The target is a cytochrome P450 from actinomycetes, a member of a large family of heme enzymes. The binding site is a largely hydrophobic stretch of helices, bordered by loops and several charged side chains.

Target sequence: MTWRNHSLLTDPAYTMPVVPAAPPAGVAWLRASVARFSDGAVHERRRALVVADLDRIDPHHLGERAARGGRGPVEVLAEALGLPGELAAGIAADVAVVATAYQPHTAITAEADRAVVRLVRVCGGVADEATANRIGLLVQACDATKALTAHLAAGRTDPPVPHTRRVAPNGTTIKIDLTESPFGLGPHACPAQTHAHSLASAPLKAPTPQPTRTNPT

The starting minibinder has 63 residues and three helices: NDSDEEMRKMMKEASSLYKKLKNIDDDDDEERRRLRGELIAALIIAALIAYVNGGYDFGGYER

Here is the predicted structure of the unmutated complex.
């Protein structure tokens, strides 16, 4: 059932879907560690980690990175976040596998669990919240860019209809249409709306080259 | 709000780039690479706008 009453986004009786506590590995750990599926002070802490990763992205260089060597969106984003470029194709492949099992209503597979282990290793080998939220950013971008690309390929020019999920007071999970509030509202509204605005305002083309300084030393 | 307008702007730009790529001459490899790079950047930015909502579920398209 899809709801259009956006007042639900600000109602504290409507919460994020519950994600069970999990061992320190695999998709269950990832779901339990990201800001996306958390509330309250835990969400605020994890939100700060997402903002820190968004700060690493220089939107003026995204086009230049993407033009180099036929890279896809997840590869470009991984490099923009500071992950090794020589590993970007493997990172994107693992991210795509994890994406099939990321949402709490989907089944976890052994393949996705192994992909999470490899992604943690590439990110430095520590299964902490910073690593989880970097992986979560890549996974969610994977899904979003695929959906947006399919939308464009179908000849559509309007934004796709975004949705989110909340748990109603009676325990039922509901879908909320975000067409009129694509950044959401309430406690889970965009933690980095300022960053999104800055990213969207950046020119897509490379800036005019600055004169090179010739001063040695 | 301003965020909704930014998403609409990015989608309009992405659509324009997508159409240009479909219509480009086969022998203009440098322009194709440039337009593709711009499209991918636009898609990443649109995805980040959508992601910062904290509640988007795009996985329903790829189950």
């Amino acid at each position: 059932m899809t709801w259009r009453n956006h007042s639900l986004l600000t109602d504290p009786a409507y919460t994020m879907p519950v994600v069970p506590a999990a061992p320190p590995a695999g998709v269950a750990w990832l779901r339990a560690s990201v800001a996306r599926f958390s509330d309250g002070a835990v969400h605020e802490r994890r939100r700060a980690l997402v903002v820190a990763d968004l700060d690493r992205i220089d939107p003026h260089h995204l086009g230049e990175r993407a033009a180099r060597g036929g890279r896809g969106p997840v590869e470009v984003l991984a490099e923009a976040l500071g992950l090794p470029g020589e590993l970007a194709a493997g990172i994107a492949a693992d991210v795509a596998v994890v994406a099939t099992a990321y949402q709490p209503h989907t089944a976890i597979t052994a393949e996705a669990d192994r992909a999470v282990v490899r992604l943690v290793r590439v990110c430095g080998g520590v299964a902490d919240e910073a690593t989880a939220n970097r992986i979560g950013l890549l996974v969610q971008a994977c899904d979003a860019t695929k959906a947006l690309t399919a939308h464009l390929a179908a000849g559509r020019t309007d934004p796709p209809v975004p949705h989110t999920r909340r748990v109603a007071p009676n325990g039922t999970t509901i879908k909320i249409d975000l067409t009129e509030s694509p950044f959401g509202l309430g406690p889970h509204a965009c933690p980095a709306q300022t960053h999104a605005h800055s990213l969207a305002s950046a020119p897509l083309k490379a800036p005019t080259p600055q004169p090179t300084r010739t001063n040695p030393t | 709000n301003d965020s909704d307008e930014e998403m609409r702007k990015m989608m309009k730009e992405a659509s324009s780039l997508y159409k240009k790529l479909k219509n480009i001459d086969d022998d203009d490899d440098e322009e194709r690479r440039r337009l593709r790079g711009e499209l991918i950047a636009a898609l990443i930015i649109a995805a980040l706008i959508a992601y910062v909502n904290g509640g988007y579920d795009f996985g329903g398209y790829e189950r």

All structures and binding outcomes here are computed, and none has been checked by experiment. Each variant is made from the current lead, the best design so far. Substitutions and bare position numbers refer to the binder, while three-letter residue names belong to the target unless marked otherwise.

## Variant 1: positions 10, 46, 62

Problem: What do M10L, A46I and E62L do to the starting design?

Solution: The modelled interface improves, making this the current lead. In helix 2, isoleucine 46 rests against Leu148, which alanine only grazed. In helix 3, leucine 62 adds Asp143 and Ala147 to its Lys146 contact, while position 10 loses Leu204. Extra nonpolar surface probably helps, though no substitution is tested alone.

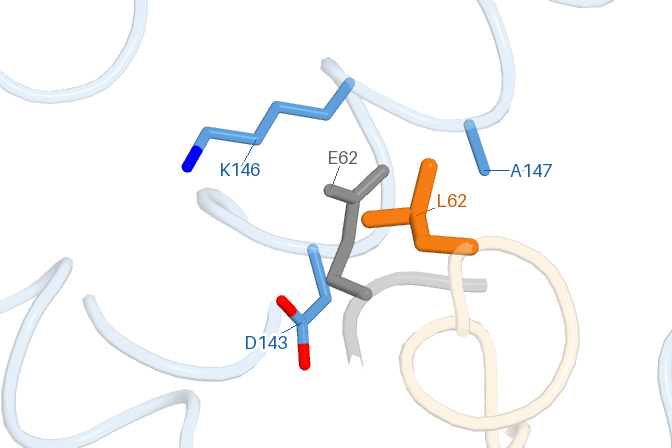
E62L beside Asp143, Lys146 and Ala147, with the old side chain gray, the new one orange and target residues blue. The close-ups each come from a single predicted structure, whose polar contacts are dashed; only those that persist from model to model count as bonds in the text.

## Variant 2: positions 30, 41, 53

Problem: How do E30A, A41L and N53D fare in helix 2?

Solution: They come out behind in the prediction. Aspartate 53 forms a salt bridge with Arg47 and leucine 41 reaches Gly63 and Leu204, but position 43 loses Thr145 and position 45 loses Leu62. The new contacts may come at the expense of the helix's fit.

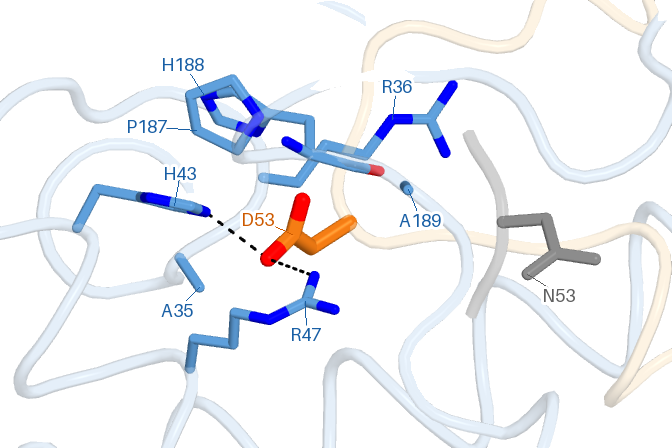
N53D near His43, Arg47 and His188, with the old binder overlaid on the new pose.

## Variant 3: positions 13, 15, 30

Problem: What follows from E13V, S15N and E30R?

Solution: The modelled interface deteriorates. In helix 1, valine 13 meets Leu204 and position 15 trades Thr157 for Leu152. Arginine 30 finds no steady partner. Losses elsewhere, including position 48's contact with Leu77, may outweigh the gains.

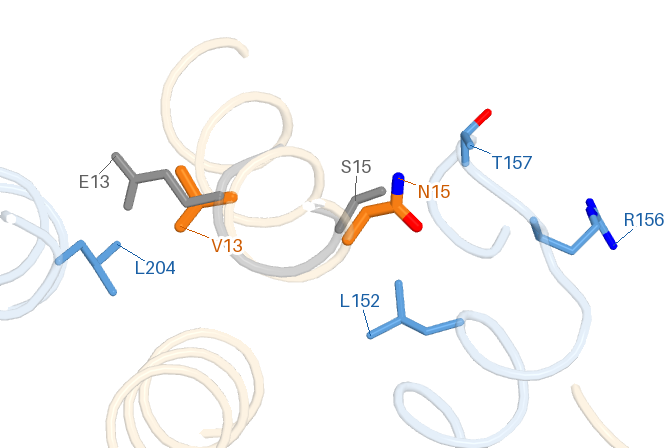
S15N and E13V with Leu152, Thr157 and Leu204.

## Variant 4: positions 11, 13, 44

Problem: What happens with M11R, E13M and I44W?

Solution: The variant falls far behind in the prediction and cannot be placed reliably on the target. Methionine 11 lay against Leu148 and Pro159, and isoleucine 44 among Leu62, Pro73 and Val76. A charge in the first nonpolar patch or a bulky ring in the second could be responsible.

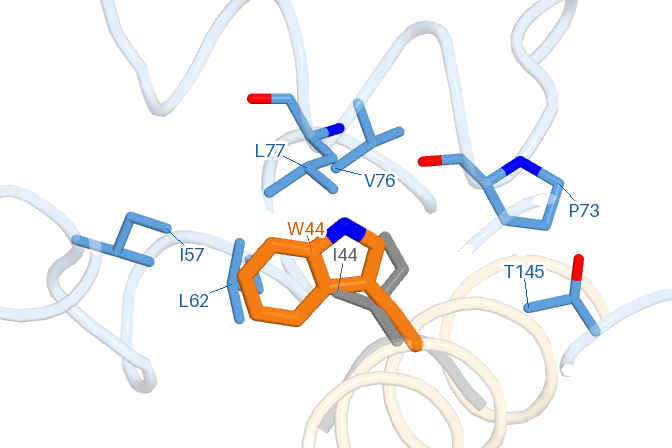
I44W with Leu62, Pro73 and Val76.

## Variant 5: positions 14, 48, 49, 57

Problem: Where do A14V, L48V, I49T and D57N leave the design?

Solution: It stays about level in the prediction, so the current lead stands. Valine 14 meets Leu152 more fully, but the shorter valine 48 loses Leu199, and asparagine 57 gives up a salt bridge with Arg165. Gains and losses may cancel.

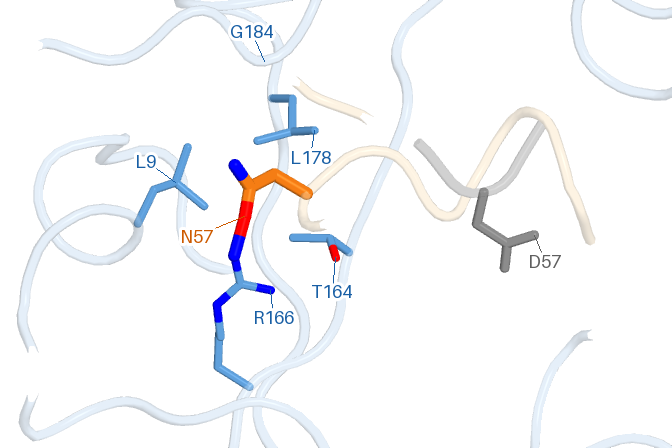
D57N near Thr164, with the old binder overlaid on the new pose.

## Variant 6: positions 3, 6, 59

Problem: What is the effect of S3A, E6R and G59A?

Solution: The modelled interface holds about steady, and the variant is not kept. Positions 3 and 6 lose hydrogen bonds to Gln193 and His197, suggesting that these helix 1 bonds contribute little.

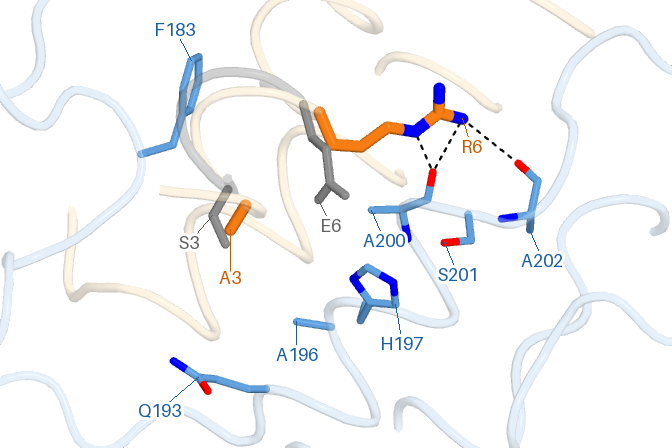
E6R and S3A with Gln193, His197 and Ala200.

## Variant 7: positions 15, 18, 44

Problem: How does the design respond to S15Y, Y18R and I44M?

Solution: Its modelled interface deteriorates. Tyrosine 15 adds contacts, but arginine 18 puts a charge against nonpolar Leu152 and Ala153. Methionine 44 exchanges Val76 for Leu77 and Ala141, while positions 43 and 47 lose contacts, hinting that the longer chain displaces its neighbors.

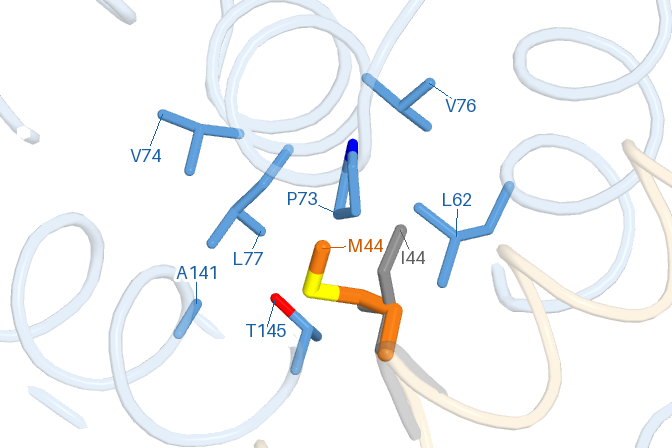
I44M among Leu62, Val76, Leu77 and Ala141.

## Variant 8: positions 4, 45, 54

Problem: What comes of D4R, I45M and G54F?

Solution: This variant comes out ahead in the prediction and becomes the current lead. Methionine 45 keeps Leu62 and Leu199 and adds Leu204, while phenylalanine 54 settles against Phe183. Aspartate 57 also gains a salt bridge with Arg36. Together these plausibly outweigh position 4's lost hydrogen bond to the Phe183 backbone.

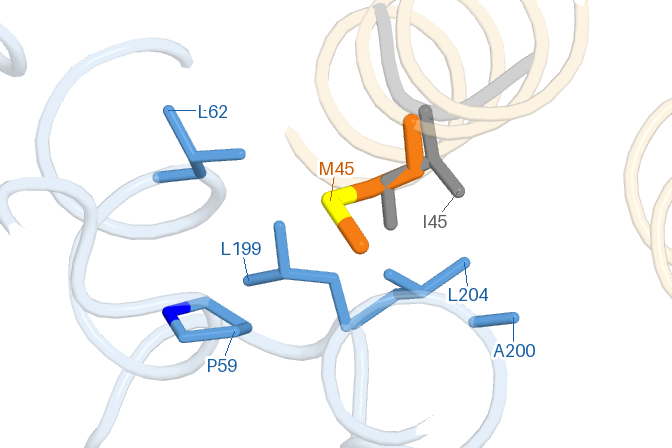
I45M with Leu62, Leu199 and Leu204.

## Variant 9: positions 1, 48, 57

Problem: How do N1S, L48F and D57N fare?

Solution: The modelled interface deteriorates sharply, and the binder shifts. Phenylalanine 48 gains Ile57 and Leu199 but loses Leu137, and asparagine 57 loses the Arg36 salt bridge. D57N was also in the neutral variant 5, so either the ring fits poorly or the aspartate may matter more with its new partner.

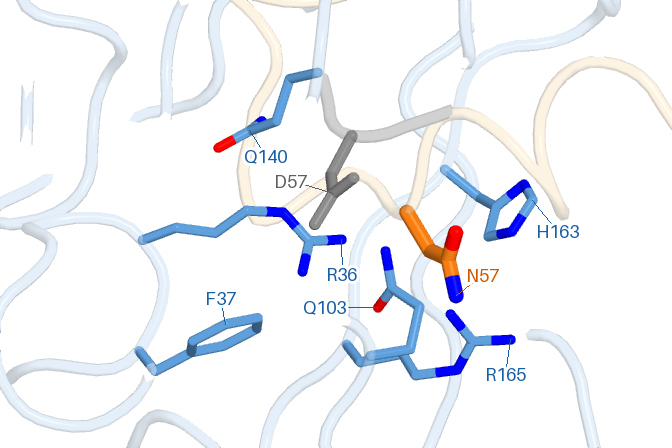
D57N with Arg36, Gln103 and Gln140.

## Variant 10: positions 4, 18, 58, 59

Problem: What do R4V, Y18W, F58Y and G59R change?

Solution: They put the design behind in the prediction. Arginine 59 pairs with Asp143 and tryptophan 18 adds Thr149, yet the binder moves, position 58 loses Leu148 and position 52 loses Leu54. Tyrosine's hydroxyl may suit the nonpolar patch around position 58 poorly.

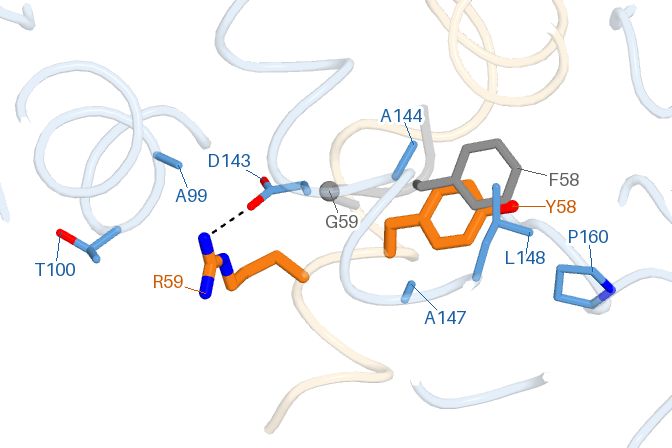
F58Y and G59R with Asp143, Ala144, Leu148 and Pro160.

## Variant 11: positions 3, 34, 53

Problem: What happens with S3Y, R34S and N53L?

Solution: The modelled interface deteriorates. Tyrosine 3 and leucine 53 both touch Ala196, while position 53 loses its backbone hydrogen bond with Cys190. The contacts offer no clear explanation.

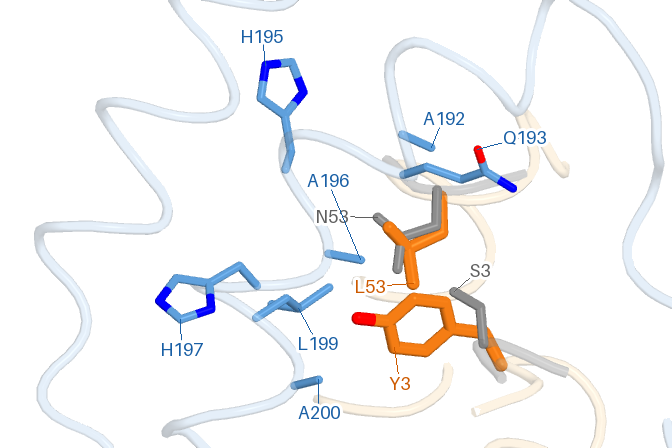
N53L and S3Y near Ala196 and Ala200.

## Variant 12: positions 40, 61, 63

Problem: Where do I40E, Y61F and R63L take the design?

Solution: It lands far behind in the prediction, in a shifted pose. Glutamate 40 brings a charge against nonpolar Ala66 and Pro73, phenylalanine 61 leaves Val161, Pro162 and His163, and leucine 63 cannot keep the salt bridge with Asp143. Any of these could be costly.

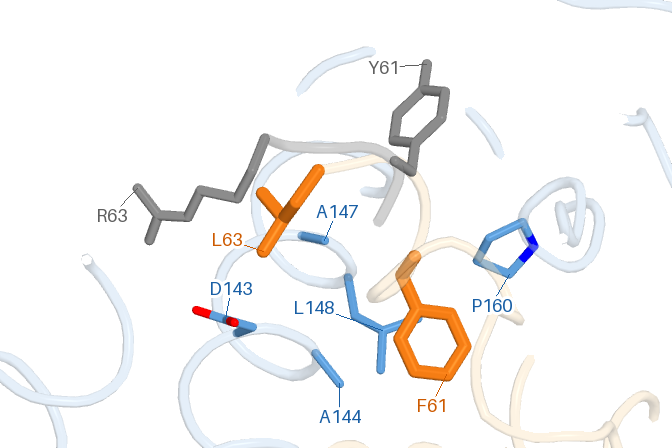
R63L and Y61F near Asp143 and Pro160, with the old binder overlaid on the new pose.

## Variant 13: positions 36, 61, 63

Problem: What if Y61F and R63L come with R36L instead?

Solution: The modelled interface deteriorates severely, leaving no dependable pose. The binder's Arg36 had hydrogen-bonded to the backbone of the target's Arg71, which a leucine side chain cannot do. The repeated pair is also suspect, but is never tested alone.

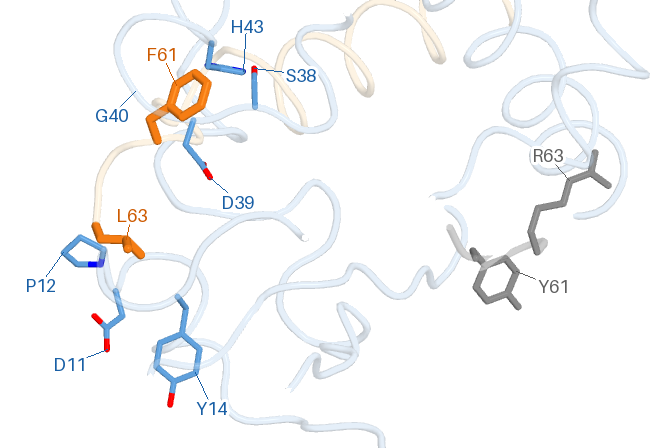
R63L and Y61F near Asp11, Tyr14 and Asp39, with the variant overlaid on the earlier pose.

## Variant 14: positions 13, 38, 58

Problem: What follows from E13D, E38N and F58P?

Solution: The variant comes out far behind in the prediction. The binder moves, and position 58 abandons Ala144, Ala147, Leu148 and Pro160 for His105. Proline removes the aromatic surface and may distort helix 3, while asparagine 38 only brushes Lys205.

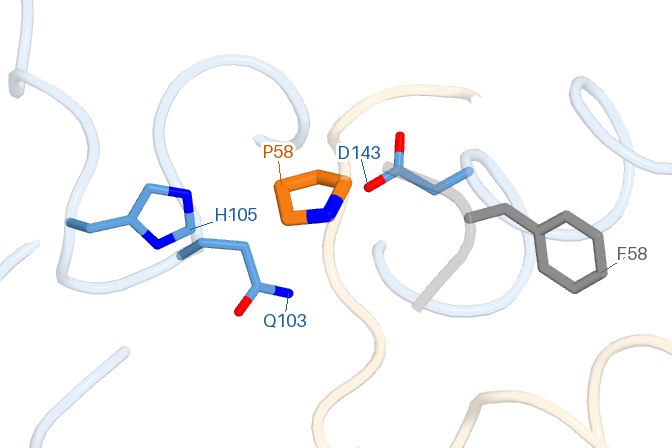
F58P near His105, with the old binder overlaid on the new pose.

## Variant 15: positions 4, 14, 53, 61

Problem: How do R4Q, A14L, N53G and Y61F play out?

Solution: The modelled interface deteriorates greatly. Glycine 53 loses the Cys190 backbone bond and may loosen helix 2. Phenylalanine 61 slides to Ala147 and Pro160. Every variant carrying Y61F falls far behind, which suggests, without proving, that the tyrosine hydroxyl matters.

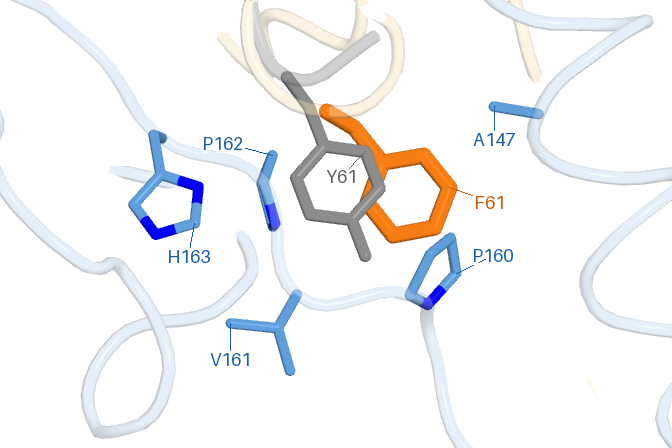
Y61F with Ala147, Pro160, Pro162 and His163.

## Variant 16: positions 6, 7, 42, 60

Problem: What is the effect of E6R, M7I, A42T and G60E?

Solution: The modelled interface improves, and this becomes the current lead. Glycine 60 offered only a backbone bond to Arg165, whereas glutamate adds a salt bridge with Arg36 and a hydrogen bond to Thr164. Arginine 6 bonds to the backbones of Ala200 and Ala202, while positions 7 and 42 keep their partners. Since E6R appeared in the neutral variant 6, G60E is a plausible but unproven contributor.

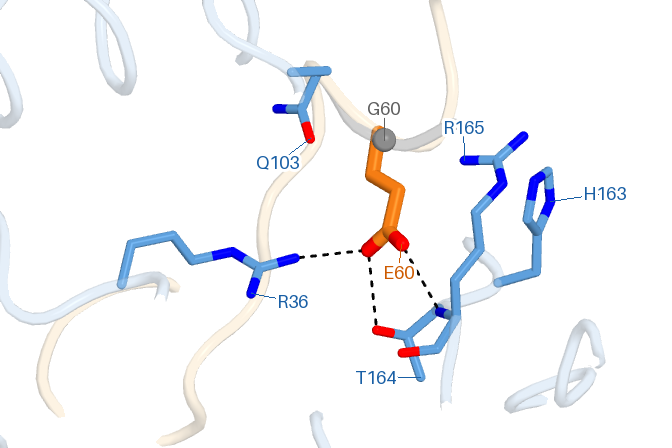
G60E with Arg36, Thr164 and Arg165.

## Variant 17: positions 45, 54, 60

Problem: What do the reversions M45I, F54G and E60G do?

Solution: They leave the design far behind in the prediction. Position 45 loses Pro59 and Leu199, position 54 loses Phe183, and position 60 keeps no steady contact. This supports the three removed side chains as a group, though the glycines may also weaken their helices.

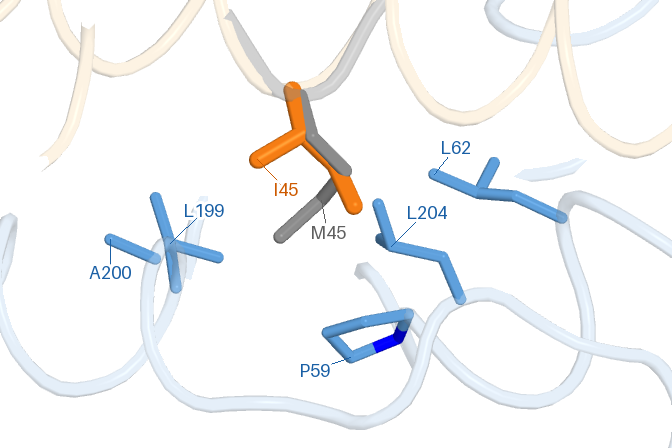
M45I with Pro59, Leu62, Leu199 and Leu204.

## Variant 18: positions 54, 57, 60

Problem: How does the design respond to F54L, D57K and E60P?

Solution: Its modelled interface deteriorates. Leucine 54 still touches Phe183, but both salt bridges with Arg36 vanish, and lysine 57 sets a positive charge beside that arginine. The charge mismatch is a likely cause.

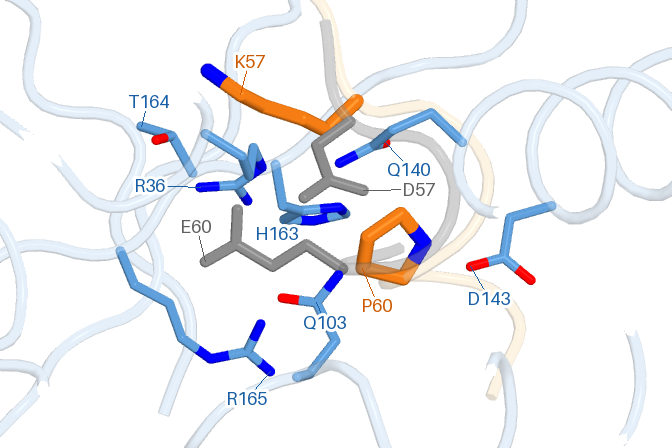
D57K and E60P with Arg36, Gln103 and Thr164.

## What this target wants

The best design is variant 16, far ahead of the start in the prediction. It carries D4R, E6R, M7I, M10L, A42T, I45M, A46I, G54F, G60E and E62L.

Final sequence: NDSRERIRKLMKEASSLYKKLKNIDDDDDEERRRLRGELIATLIMIALIAYVNFGYDFGEYLR

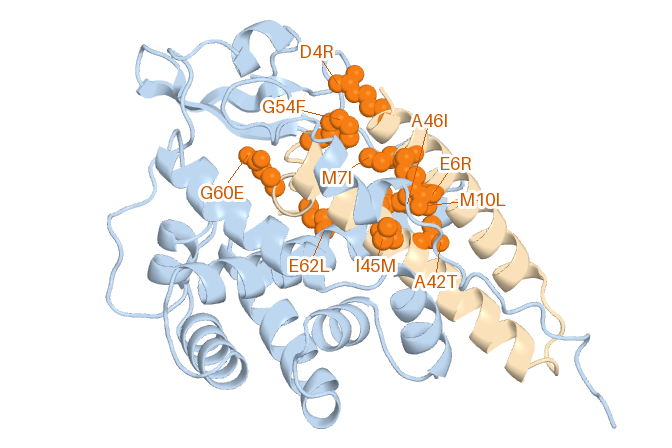
The final complex, with the target pale blue, the binder pale orange and side chains changed from the start as orange spheres.

The predictions favor a hydrophobic face on helix 2, with isoleucines 40 and 44 near Pro73, methionine 45 between Leu62 and Leu204, isoleucine 46 on Leu148 and leucine 48 among Leu54, Leu77 and Leu137. Aromatic side chains extend that face: tyrosine 18 on Leu152, phenylalanine 54 on Phe183, phenylalanine 58 by Ala144 and tyrosine 61 on Pro162. At the polar edge, they favor acidic side chains at 57 and 60 facing Arg36, arginine 63 facing Asp143, and the binder's own Arg36 reaching the Arg71 backbone.

Because substitutions came in groups, the cautions are inferences. The predictions argue against charges at 11, 18 and 40, large rings at 44 and 48, proline at 58 or 60, a positive charge at 57 and loss of the hydroxyl at 61.